How can a small protein grip a surface made largely of loops, where oily aromatic rings lie among charged groups, histidines and exposed backbone? It has to cover the rings without stranding the polar atoms. Here that surface belongs to a peptidase S9 prolyl oligopeptidase catalytic domain-containing protein from Bacillota, and the binder is an 84-residue minibinder. Every structure and binding effect below is inferred by computation, and none is measured.

Target sequence: MPFETKESQWNGYQRLDFQSDGHSALIIRPKENAKGNPWVWRAEFFGAFDWADRELLSRGWHIGYAQYSNLYGCPAAVEGMRSFYRQVTEELGLSPKPSIFGFSRGGLYTVNYAAAYPDSVSSLYLDAAVLDIRSWPGGKYTGIGSPQCWQECLQCYGLTEESVKNFRGNPLDHAAALAKAGIPVIAVAGDADEIVPYPENTEIFERVYRQNGGQIQVILKPGVGHHPHSLEDPEAIVGFIIEAFAEAFAGSRDSK

Starting binder: MSDYDVSNPAFREEAVELARLTLGGRVEFDIALYFEKGSEDMVEDFLFTLVALGRRARRTGNLEEFANSEEAKAIARELREIVR

Co-folded model of the target and the binder:
Amino acid sequence: MPFETKESQWNGYQRLDFQSDGHSALIIRPKENAKGNPWVWRAEFFGAFDWADRELLSRGWHIGYAQYSNLYGCPAAVEGMRSFYRQVTEELGLSPKPSIFGFSRGGLYTVNYAAAYPDSVSSLYLDAAVLDIRSWPGGKYTGIGSPQCWQECLQCYGLTEESVKNFRGNPLDHAAALAKAGIPVIAVAGDADEIVPYPENTEIFERVYRQNGGQIQVILKPGVGHHPHSLEDPEAIVGFIIEAFAEAFAGSRDSK
Amino acid sequence: MSDYDVSNPAFREEAVELARLTLGGRVEFDIALYFEKGSEDMVEDFLFTLVALGRRARRTGNLEEFANSEEAKAIARELREIVR
């Protein structure tokens, strides 16, 4: 191993635990690597509602996770994510174009990273994703919010209650640029979500994405709240991700 | 203290009581074990959600609806998977 790791098993797959820039991180290895060494990058909530992750793992994808808890996808978190990306791509040989999974608050990490490094992704999977910090944890619209997480979030971004009103660094603010960069997105959301309301997050992102020529598929679950995430039959998600990777891999040659 | 401070022991005790309603009161529930086996962000999100939904169910007069909801059941299943 090119750096210090602790080996164990995770659901019958090899698990490597290590430090990435002082943060706990892990890689789950498939039994046989798919061509191009594709990987799932789980931004938050590794191990939760992971039907799509596990299906991709069974098809030869790695799963990667680095713990940047309570940083709300802020600029410092995005820099840390880049350190993890470089470590696993340069030292473990994983694809330079992961599919990044943003569940709930993980949407902040996922989209803000892709906006900073658009050449370093093959697709995004967003699930009940937070795409505007004023929606959650702020609770400034229709959702309940989280006052404790809101104070932490403001601190991470160096914002106040007043300055956040003009903040333009949210995932929603990046949607047009990501669409123009040609990054495919699949989103899953419940239409009864009171924690991360669909109309304040995924619905707006989809509208902006389509208006800017972006490839996006939204699967809206009628009557479903914030949980469960994902789909127990994850084939629609998995197929989208595999196709997006195949296109990114082929597209590494000059486009016509 | 904040009403939604997941690091607050009183908040965590409330989340445990609400989880027991969903789990049927028969499963050993140890928050320290969940943090040990699960990721910090995952456990904190589950505790927050249980309390948020449970408090709303109290305001609307029926904790039984909360305990039997598909969302509370989904959280309970994930918590069991963490400690299994």
């Amino acid at each position: 191993m090119p750096f210090e790791t602790k080996e164990s098993q995770w659901n019958g797959y090899q698990r490597l635990d290590f430090q990435s820039d002082g943060h706990s991180a892990l890689i789950i290895r498939p039994k046989e690597n798919a061509k191009g060494n594709p990987w799932v990058w789980r931004a938050e909530f590794f191990g939760a509602f992971d039907w799509a992750d596990r299906e991709l793992l069974s098809r030869g994808w790695h799963i990667g996770y680095a713990q940047y808890s309570n940083l709300y996808g802020c600029p410092a978190a995005v820099e840390g994510m880049r350190s993890f990306y470089r470590q696993v791509t340069e030292e473990l040989g994983l694809s330079p174009k992961p599919s990044i999974f943003g569940f709930s608050r993980g949407g902040l990490y996922t989209v803000n990273y892709a906006a900073a490094y658009p050449d370093s992704v093959s697709s995004l999977y967003l699930d009940a994703a937070v795409l505007d910090i004023r929606s959650w944890p702020g609770g400034k619209y229709t959702g309940i919010g989280s006052p404790q997480c809101w104070q932490e979030c403001l601190q991470c971004y160096g914002l106040t209650e007043e300055s956040v009103k003009n903040f333009r660094g949210n995932p929603l603010d990046h949607a047009a640029a990501l669409a123009k960069a040609g990054i495919p997105v699949i989103a899953v959301a419940g239409d009864a979500d009171e924690i991360v309301p669909y109309p304040e997050n995924t619905e707006i992102f989809e509208r902006v994405y389509r208006q800017n020529g972006g490839q996006i598929q939204v699967i809206l679950k009628p009557g479903v709240g914030h949980h469960p995430h994902s789909l127990e039959d994850p084939e629609a998600i998995v197929g989208f991700i595999i196709e997006a990777f195949a296109e990114a891999f082929a597209g590494s040659r000059d486009s016509k | 203290m904040s009403d939604y401070d997941v690091s607050n022991p009183a908040f965590r005790e409330e989340a445990v009581e609400l989880a027991r309603l969903t789990l049927g009161g028969r499963v050993e529930f140890d928050i320290a074990l969940y943090f040990e086996k699960g990721s910090e962000d995952m456990v904190e999100d589950f505790l927050f959600t249980l309390v948020a939904l449970g408090r709303r169910a109290r305001r609307t007069g029926n904790l039984e609806e909360f305990a039997n909801s598909e969302e509370a059941k989904a959280i309970a299943r994930e918590l069991r998977e963490i400690v299994r």

Each design edits the parent sequence, meaning the best binder so far.

Problem: Determine whether p.Glu40Met + p.Asp45Phe + p.Glu81Arg retains, exceeds or falls short of the starting binder's predicted binding. Glu40 and Asp45 lie in helix 3 and Glu81 in helix 5, with contacts unknown because the starting binder has no reliable pose.

Solution: It exceeds it in the prediction and becomes the parent sequence. Met40 grazes target Gln67, while binder Phe45 rests against target Phe45 and His226. Arg81 forms a salt bridge with target Asp50 and a hydrogen bond to the Gly47 backbone, despite nearby Arg54. Added nonpolar surface and charge pairing may both help, but no edit can be credited alone.

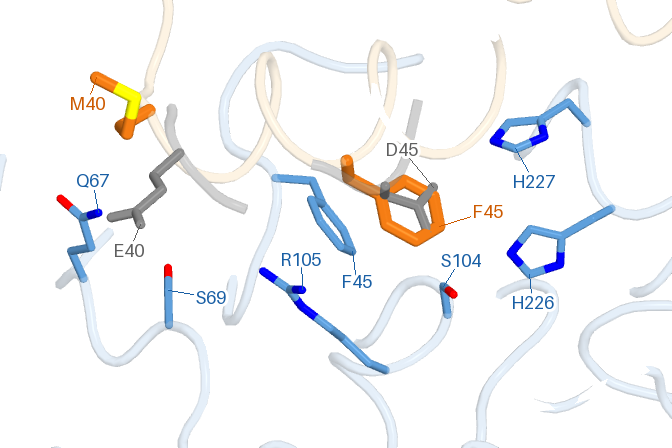
Binder edits p.Asp45Phe + p.Glu40Met, with old side chains gray, new ones orange and target residues, including Phe45, Gln67 and His226, blue. These views use one predicted model apiece and draw its polar contacts as dashes; a bond that most other predictions lack is treated as absent in the text.

Problem: Will the target be bound less tightly after p.Ala74Leu? Ala74, in helix 5, sits against target Pro228.

Solution: Yes, far less tightly by prediction, and the edit is dropped. No dependable pose remains, suggesting that this spot has room for a methyl group but not for leucine.

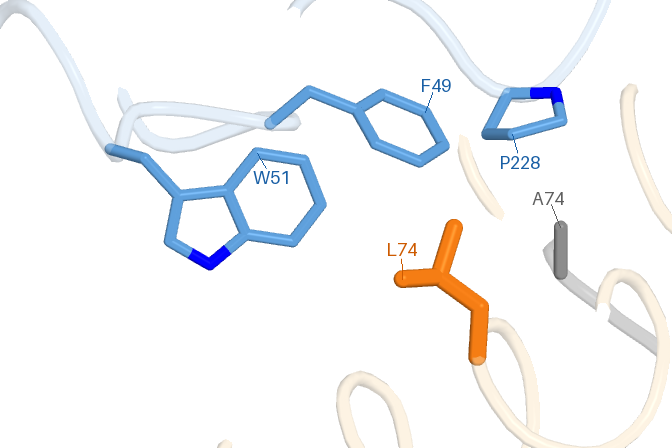
The p.Ala74Leu edit near target Phe49, Trp51 and Pro228.

Problem: Does p.Phe46Leu do anything to binding at all? Binder Phe46, in helix 3, touches target Ala48 and Phe49.

Solution: Yes, it strengthens predicted binding and is carried forward. Leu46 keeps only the Phe49 contact. A smaller nonpolar side chain may settle more easily beside that ring.

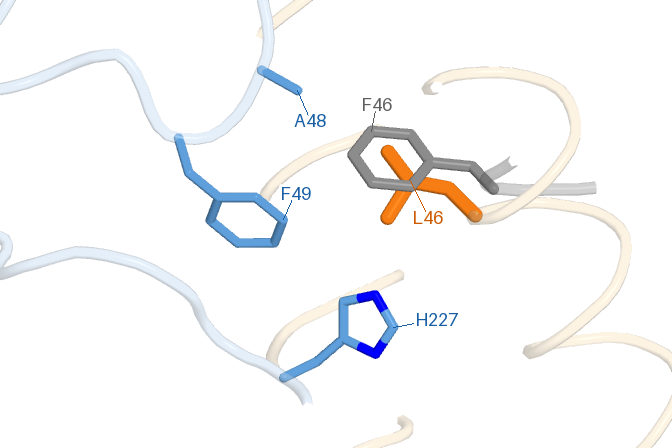
The p.Phe46Leu edit with target Ala48, Phe49 and His227.

Problem: Is this binder improved by p.Gly38Asn + p.Asp41Ala + p.Glu78Tyr? Loop residue Gly38 brushes target Phe46 and Gly47. Asp41, in helix 3, hydrogen-bonds to target Ser69 and touches Phe45, near the like-charged Glu44. Glu78, in helix 5, lies against target Ala48 and Phe49 and hydrogen-bonds to the latter's backbone, close to Asp50.

Solution: It appears not; predicted binding worsens sharply, and the parent sequence stands. The model finds no convincing pose. Lost hydrogen bonds or added bulk could outweigh any relief from charge repulsion, but the edits cannot be separated.

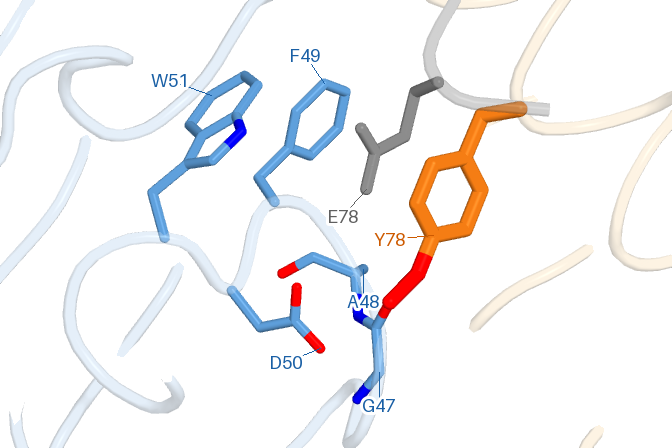
The p.Glu78Tyr edit beside target Ala48, Phe49 and Asp50.

Problem: Imagine a binder that differs from the parent sequence only by p.Glu71Thr. Glu71, in helix 5, leans on target His227 and hydrogen-bonds to it. How would affinity compare?

Solution: Predicted affinity is lower, so Glu71 stays. Thr71 only skims target Gly225 and His227, probably too short to preserve the bond. New contacts from the binder's Met1 backbone to target Gln148 and from Ala74 to target His227 do not compensate.

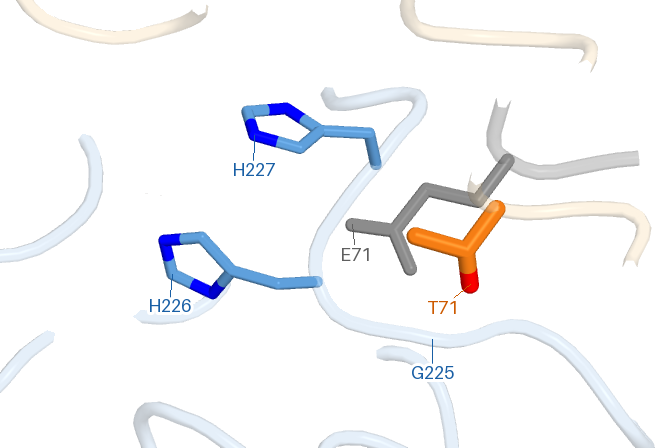
The p.Glu71Thr edit with target Gly225, His226 and His227.

Problem: Determine whether p.Ile75Tyr retains, exceeds or falls short of the parent sequence's predicted binding. Ile75, in helix 5, presses against target His227.

Solution: It falls far short in the prediction and is discarded. The binder has no trustworthy placement, perhaps because the larger side chain cannot fit where isoleucine does.

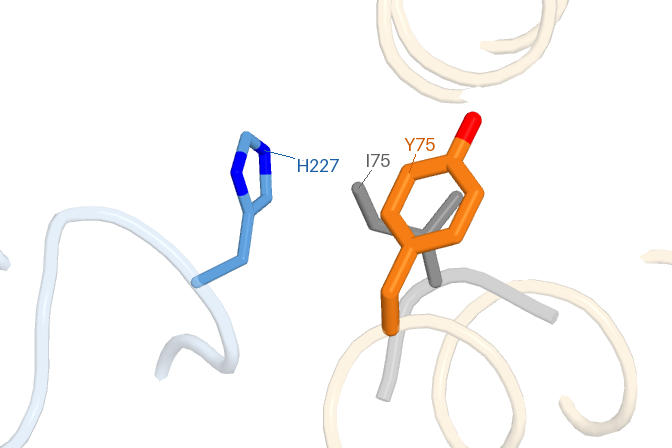
The p.Ile75Tyr variant laid onto the parent sequence's pose, beside target His227.

Problem: Will the target be bound less tightly after p.Glu71Ile? This again replaces the glutamate that touches and hydrogen-bonds to target His227.

Solution: Yes, much less tightly in the model, which yields no reliable pose, so Glu71 remains. Like threonine, isoleucine branches near the backbone and lacks a carboxylate. The position seems to need both reach and polarity.

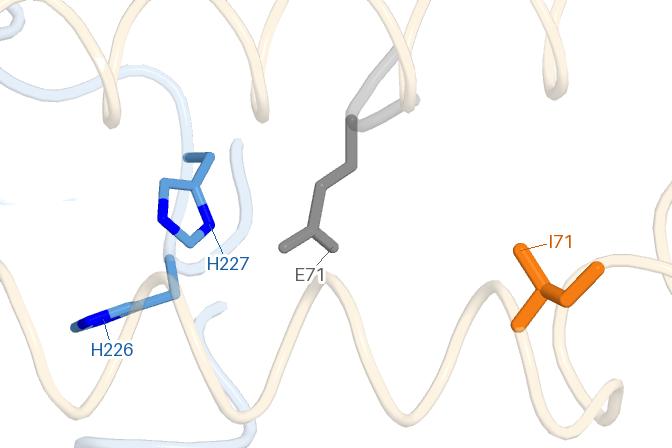
The p.Glu71Ile variant laid onto the parent sequence's pose, near target His226 and His227.

Problem: Does p.Ser39Asn do anything to binding at all? Ser39, in the loop before helix 3, hydrogen-bonds to the target's Phe46 backbone and touches Tyr65.

Solution: Yes, it weakens predicted binding and is not kept. Asn39 makes no lasting contact, and the pose shifts. Binder Asp41, Phe45 and Leu46 pick up contacts with target Ser69, Trp136 and His227, respectively. However, Asp41 leaves target Phe45, and binder Glu36 and Lys37 lose their backbone bonds to target Arg15 and Trp10. Serine's compact hydroxyl probably holds this stretch in register.

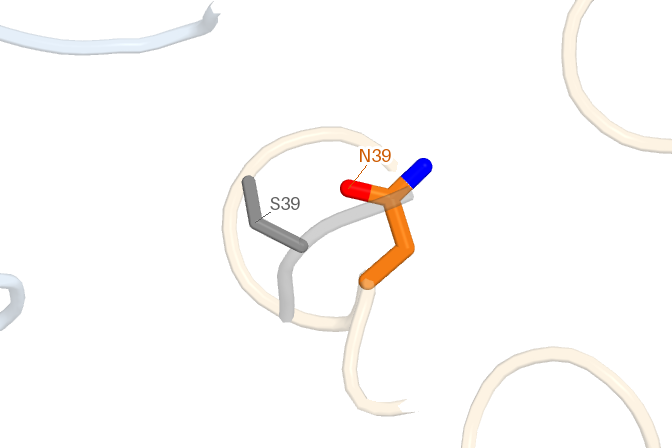
The p.Ser39Asn edit, with the old binder laid onto the new pose and no target residue close enough to draw.

Problem: Is this binder improved by p.Thr49Asp? Thr49, in helix 3, makes only glancing contact with target His227.

Solution: It appears so; predicted binding improves, and this becomes the parent sequence. Asp49 hydrogen-bonds to His227 as binder Glu71 gives up its own bond, and binder Ala74 now touches that histidine. Aspartate may offer the ring a better-placed acceptor.

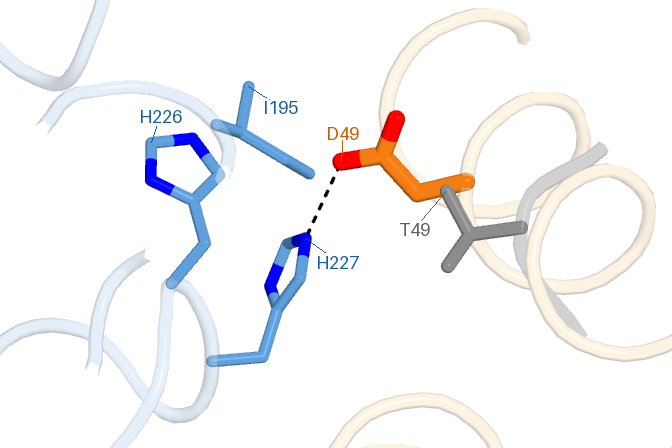
The p.Thr49Asp edit with target Ile195, His226 and His227.

Problem: Imagine a binder that differs from the parent sequence only by p.Thr22Ala. Thr22, in helix 1, has no persistent target contact. How would affinity compare?

Solution: Predicted affinity is much higher, and the edit is kept. Ala22 makes no persistent contact either. Elsewhere, binder Asp41 meets target Tyr65, Met42 meets target Gly47, and Glu71 hydrogen-bonds to the His227 backbone, while Glu78 leaves target Ala48. The effect looks indirect: alanine favors helices and may help the binder's fold settle.

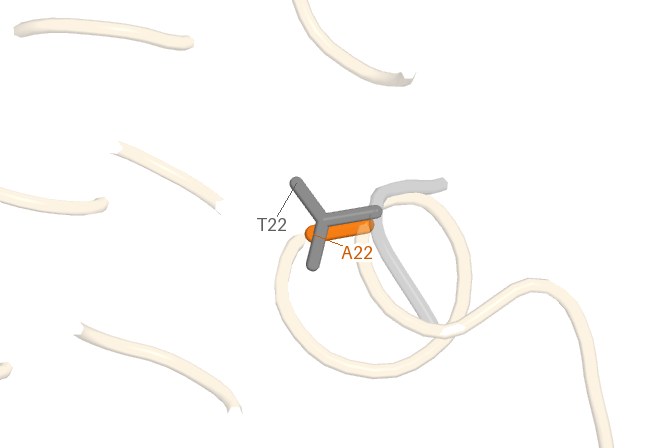
The p.Thr22Ala edit, with no target residue close enough to draw.

Problem: Determine whether p.Ile75Arg retains, exceeds or falls short of the parent sequence's predicted binding. Ile75 still lies against target His227.

Solution: The prediction falls well short, so Ile75 stays. The binder adopts a different pose, with Arg75 forming a salt bridge to target Asp50 near the like-charged Arg54. Together with the tyrosine result, this suggests that the position prefers a compact, nonpolar side chain.

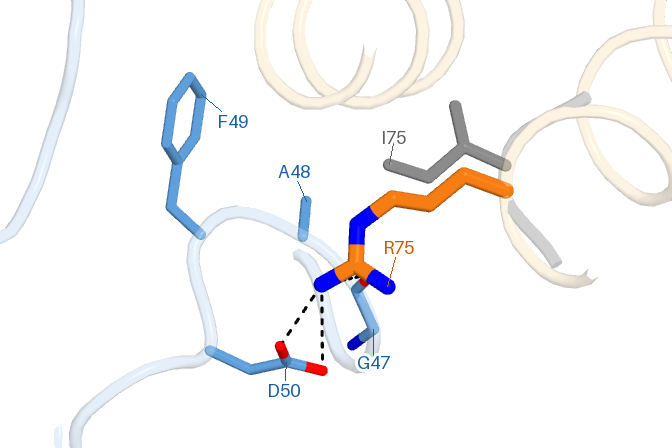
The p.Ile75Arg edit near target Phe49 and Asp50, with the old binder laid onto the new pose.

Problem: Will the target be bound less tightly after p.Arg56His? Arg56, in helix 3, just reaches target Glu194.

Solution: No, about equally tightly by prediction, and the parent sequence is unchanged. His56 has no consistent contact, so the arginine's marginal touch probably contributes little.

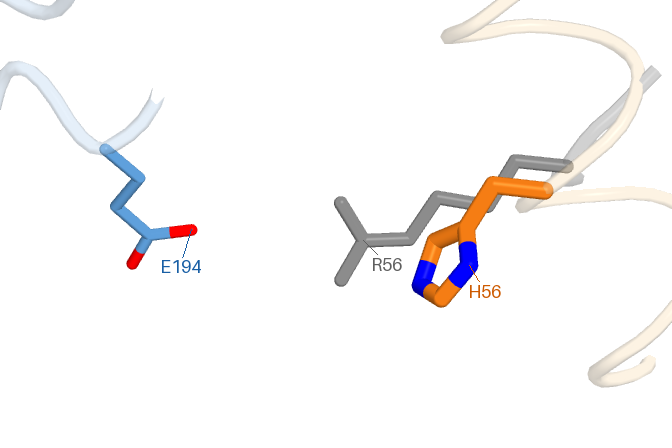
The p.Arg56His edit near target Glu194.

Problem: Does p.Met42Ile do anything to binding at all? Met42, in helix 3, lies along target Phe45, Phe46, Gly47 and Ala48.

Solution: Yes, it weakens predicted binding and is set aside. Ile42 touches the same residues, and binder Arg56, Glu78 and Arg81 gain contacts with target Glu194, Ala48 and Gly47, respectively. Yet binder Glu36 and Lys37 lose hydrogen bonds to target Arg15, Trp10 and Asn11. A branched side chain may seat the binder differently, loosening that edge.

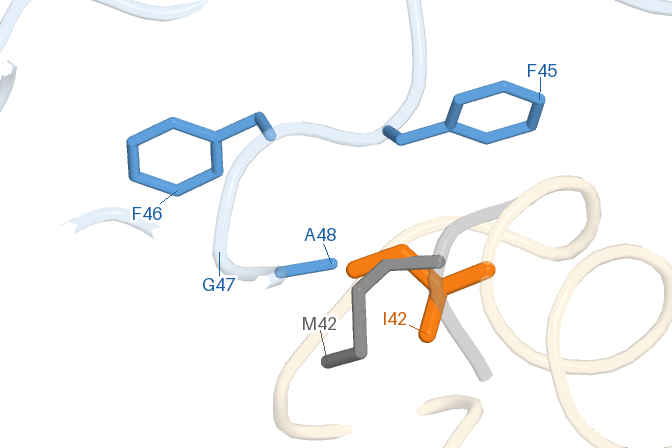
The p.Met42Ile edit against target Phe45, Phe46, Gly47 and Ala48.

Problem: Is this binder improved by p.Met42Leu, which replaces the same methionine along the target's Phe45 to Ala48 loop?

Solution: It appears not; predicted binding worsens greatly, and Met42 stays. Leu42 touches only target Ala48. Binder Arg81 gains a bond to the target's Gly47 backbone, but the same Glu36 and Lys37 bonds disappear. Both substitutions suggest that methionine's flexible, unbranched chain follows this loop best.

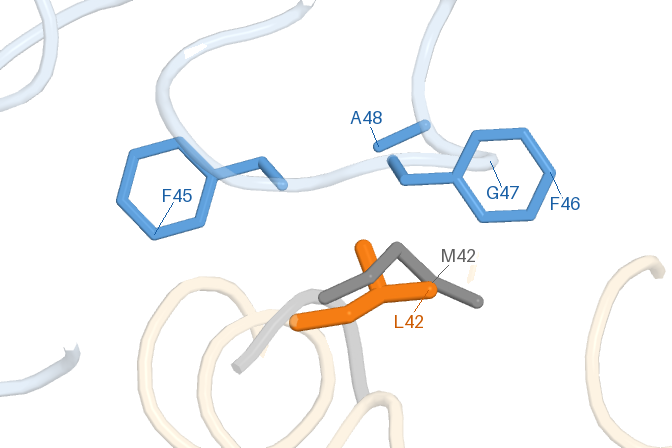
The p.Met42Leu edit with target Phe45, Phe46, Gly47 and Ala48.

Problem: Imagine a binder that differs from the parent sequence only by p.Tyr4Ile. Tyr4, in a loop near the N-terminus, makes no sustained target contact. How would affinity compare?

Solution: Predicted affinity is lower, and the edit is dropped. Ile4 also lacks sustained contact, so the interface does not explain the loss.

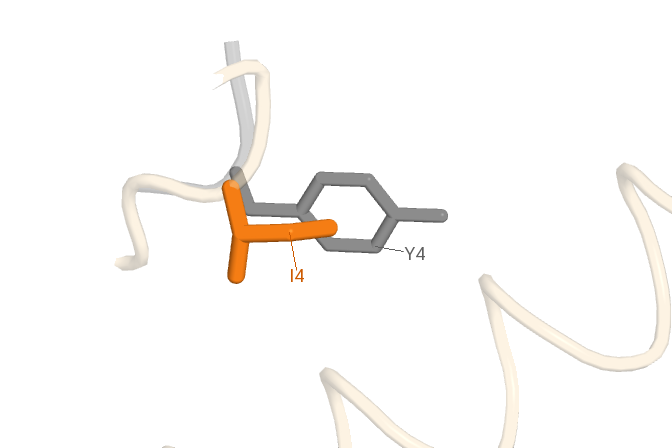
The p.Tyr4Ile edit, with no target residue close enough to draw.

The best design overall carries p.Thr22Ala + p.Glu40Met + p.Asp45Phe + p.Phe46Leu + p.Thr49Asp + p.Glu81Arg. Its interface is confidently modelled, and its predicted binding is far better than the starting binder's.

Final binder: MSDYDVSNPAFREEAVELARLALGGRVEFDIALYFEKGSMDMVEFLLFDLVALGRRARRTGNLEEFANSEEAKAIARELRRIVR

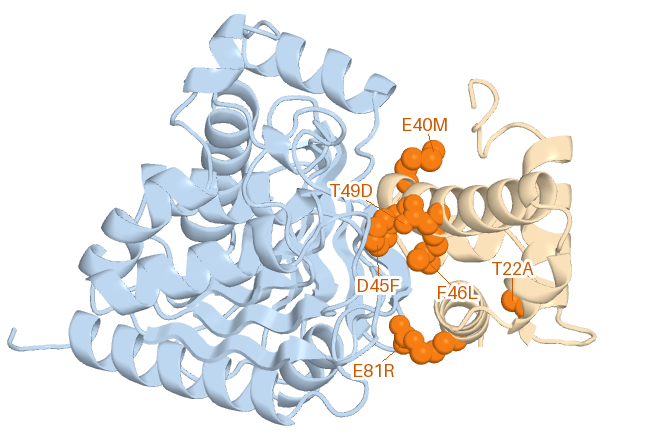
The final complex, with the target pale blue, the binder pale orange and side chains that differ from the start as orange spheres.

What, then, does this target want? Along its Phe45 to Phe49 loop, the predictions favor small, hydrogen-bonding Ser39, unbranched Met42 and modestly sized, nonpolar Leu46 on the binder. Around target His227 and Pro228, they favor carboxylates at binder positions 49 and 71, a tiny side chain at 74 and a compact nonpolar one at 75. Away from the interface, they favor Ala22 and Tyr4.

Other binder residues support the modelled interface without having been tested singly. Phe45 meets target Phe45, Ser104, His227 and His229, and Arg81 pairs with target Asp50 beside Trp51. Asp41 and Glu78 supply hydrogen bonds, as do Glu36 and Lys37 at the edge.

The predictions argue against bulk at binder positions 74 and 75, branched replacements at 42 and 71, and asparagine at 39.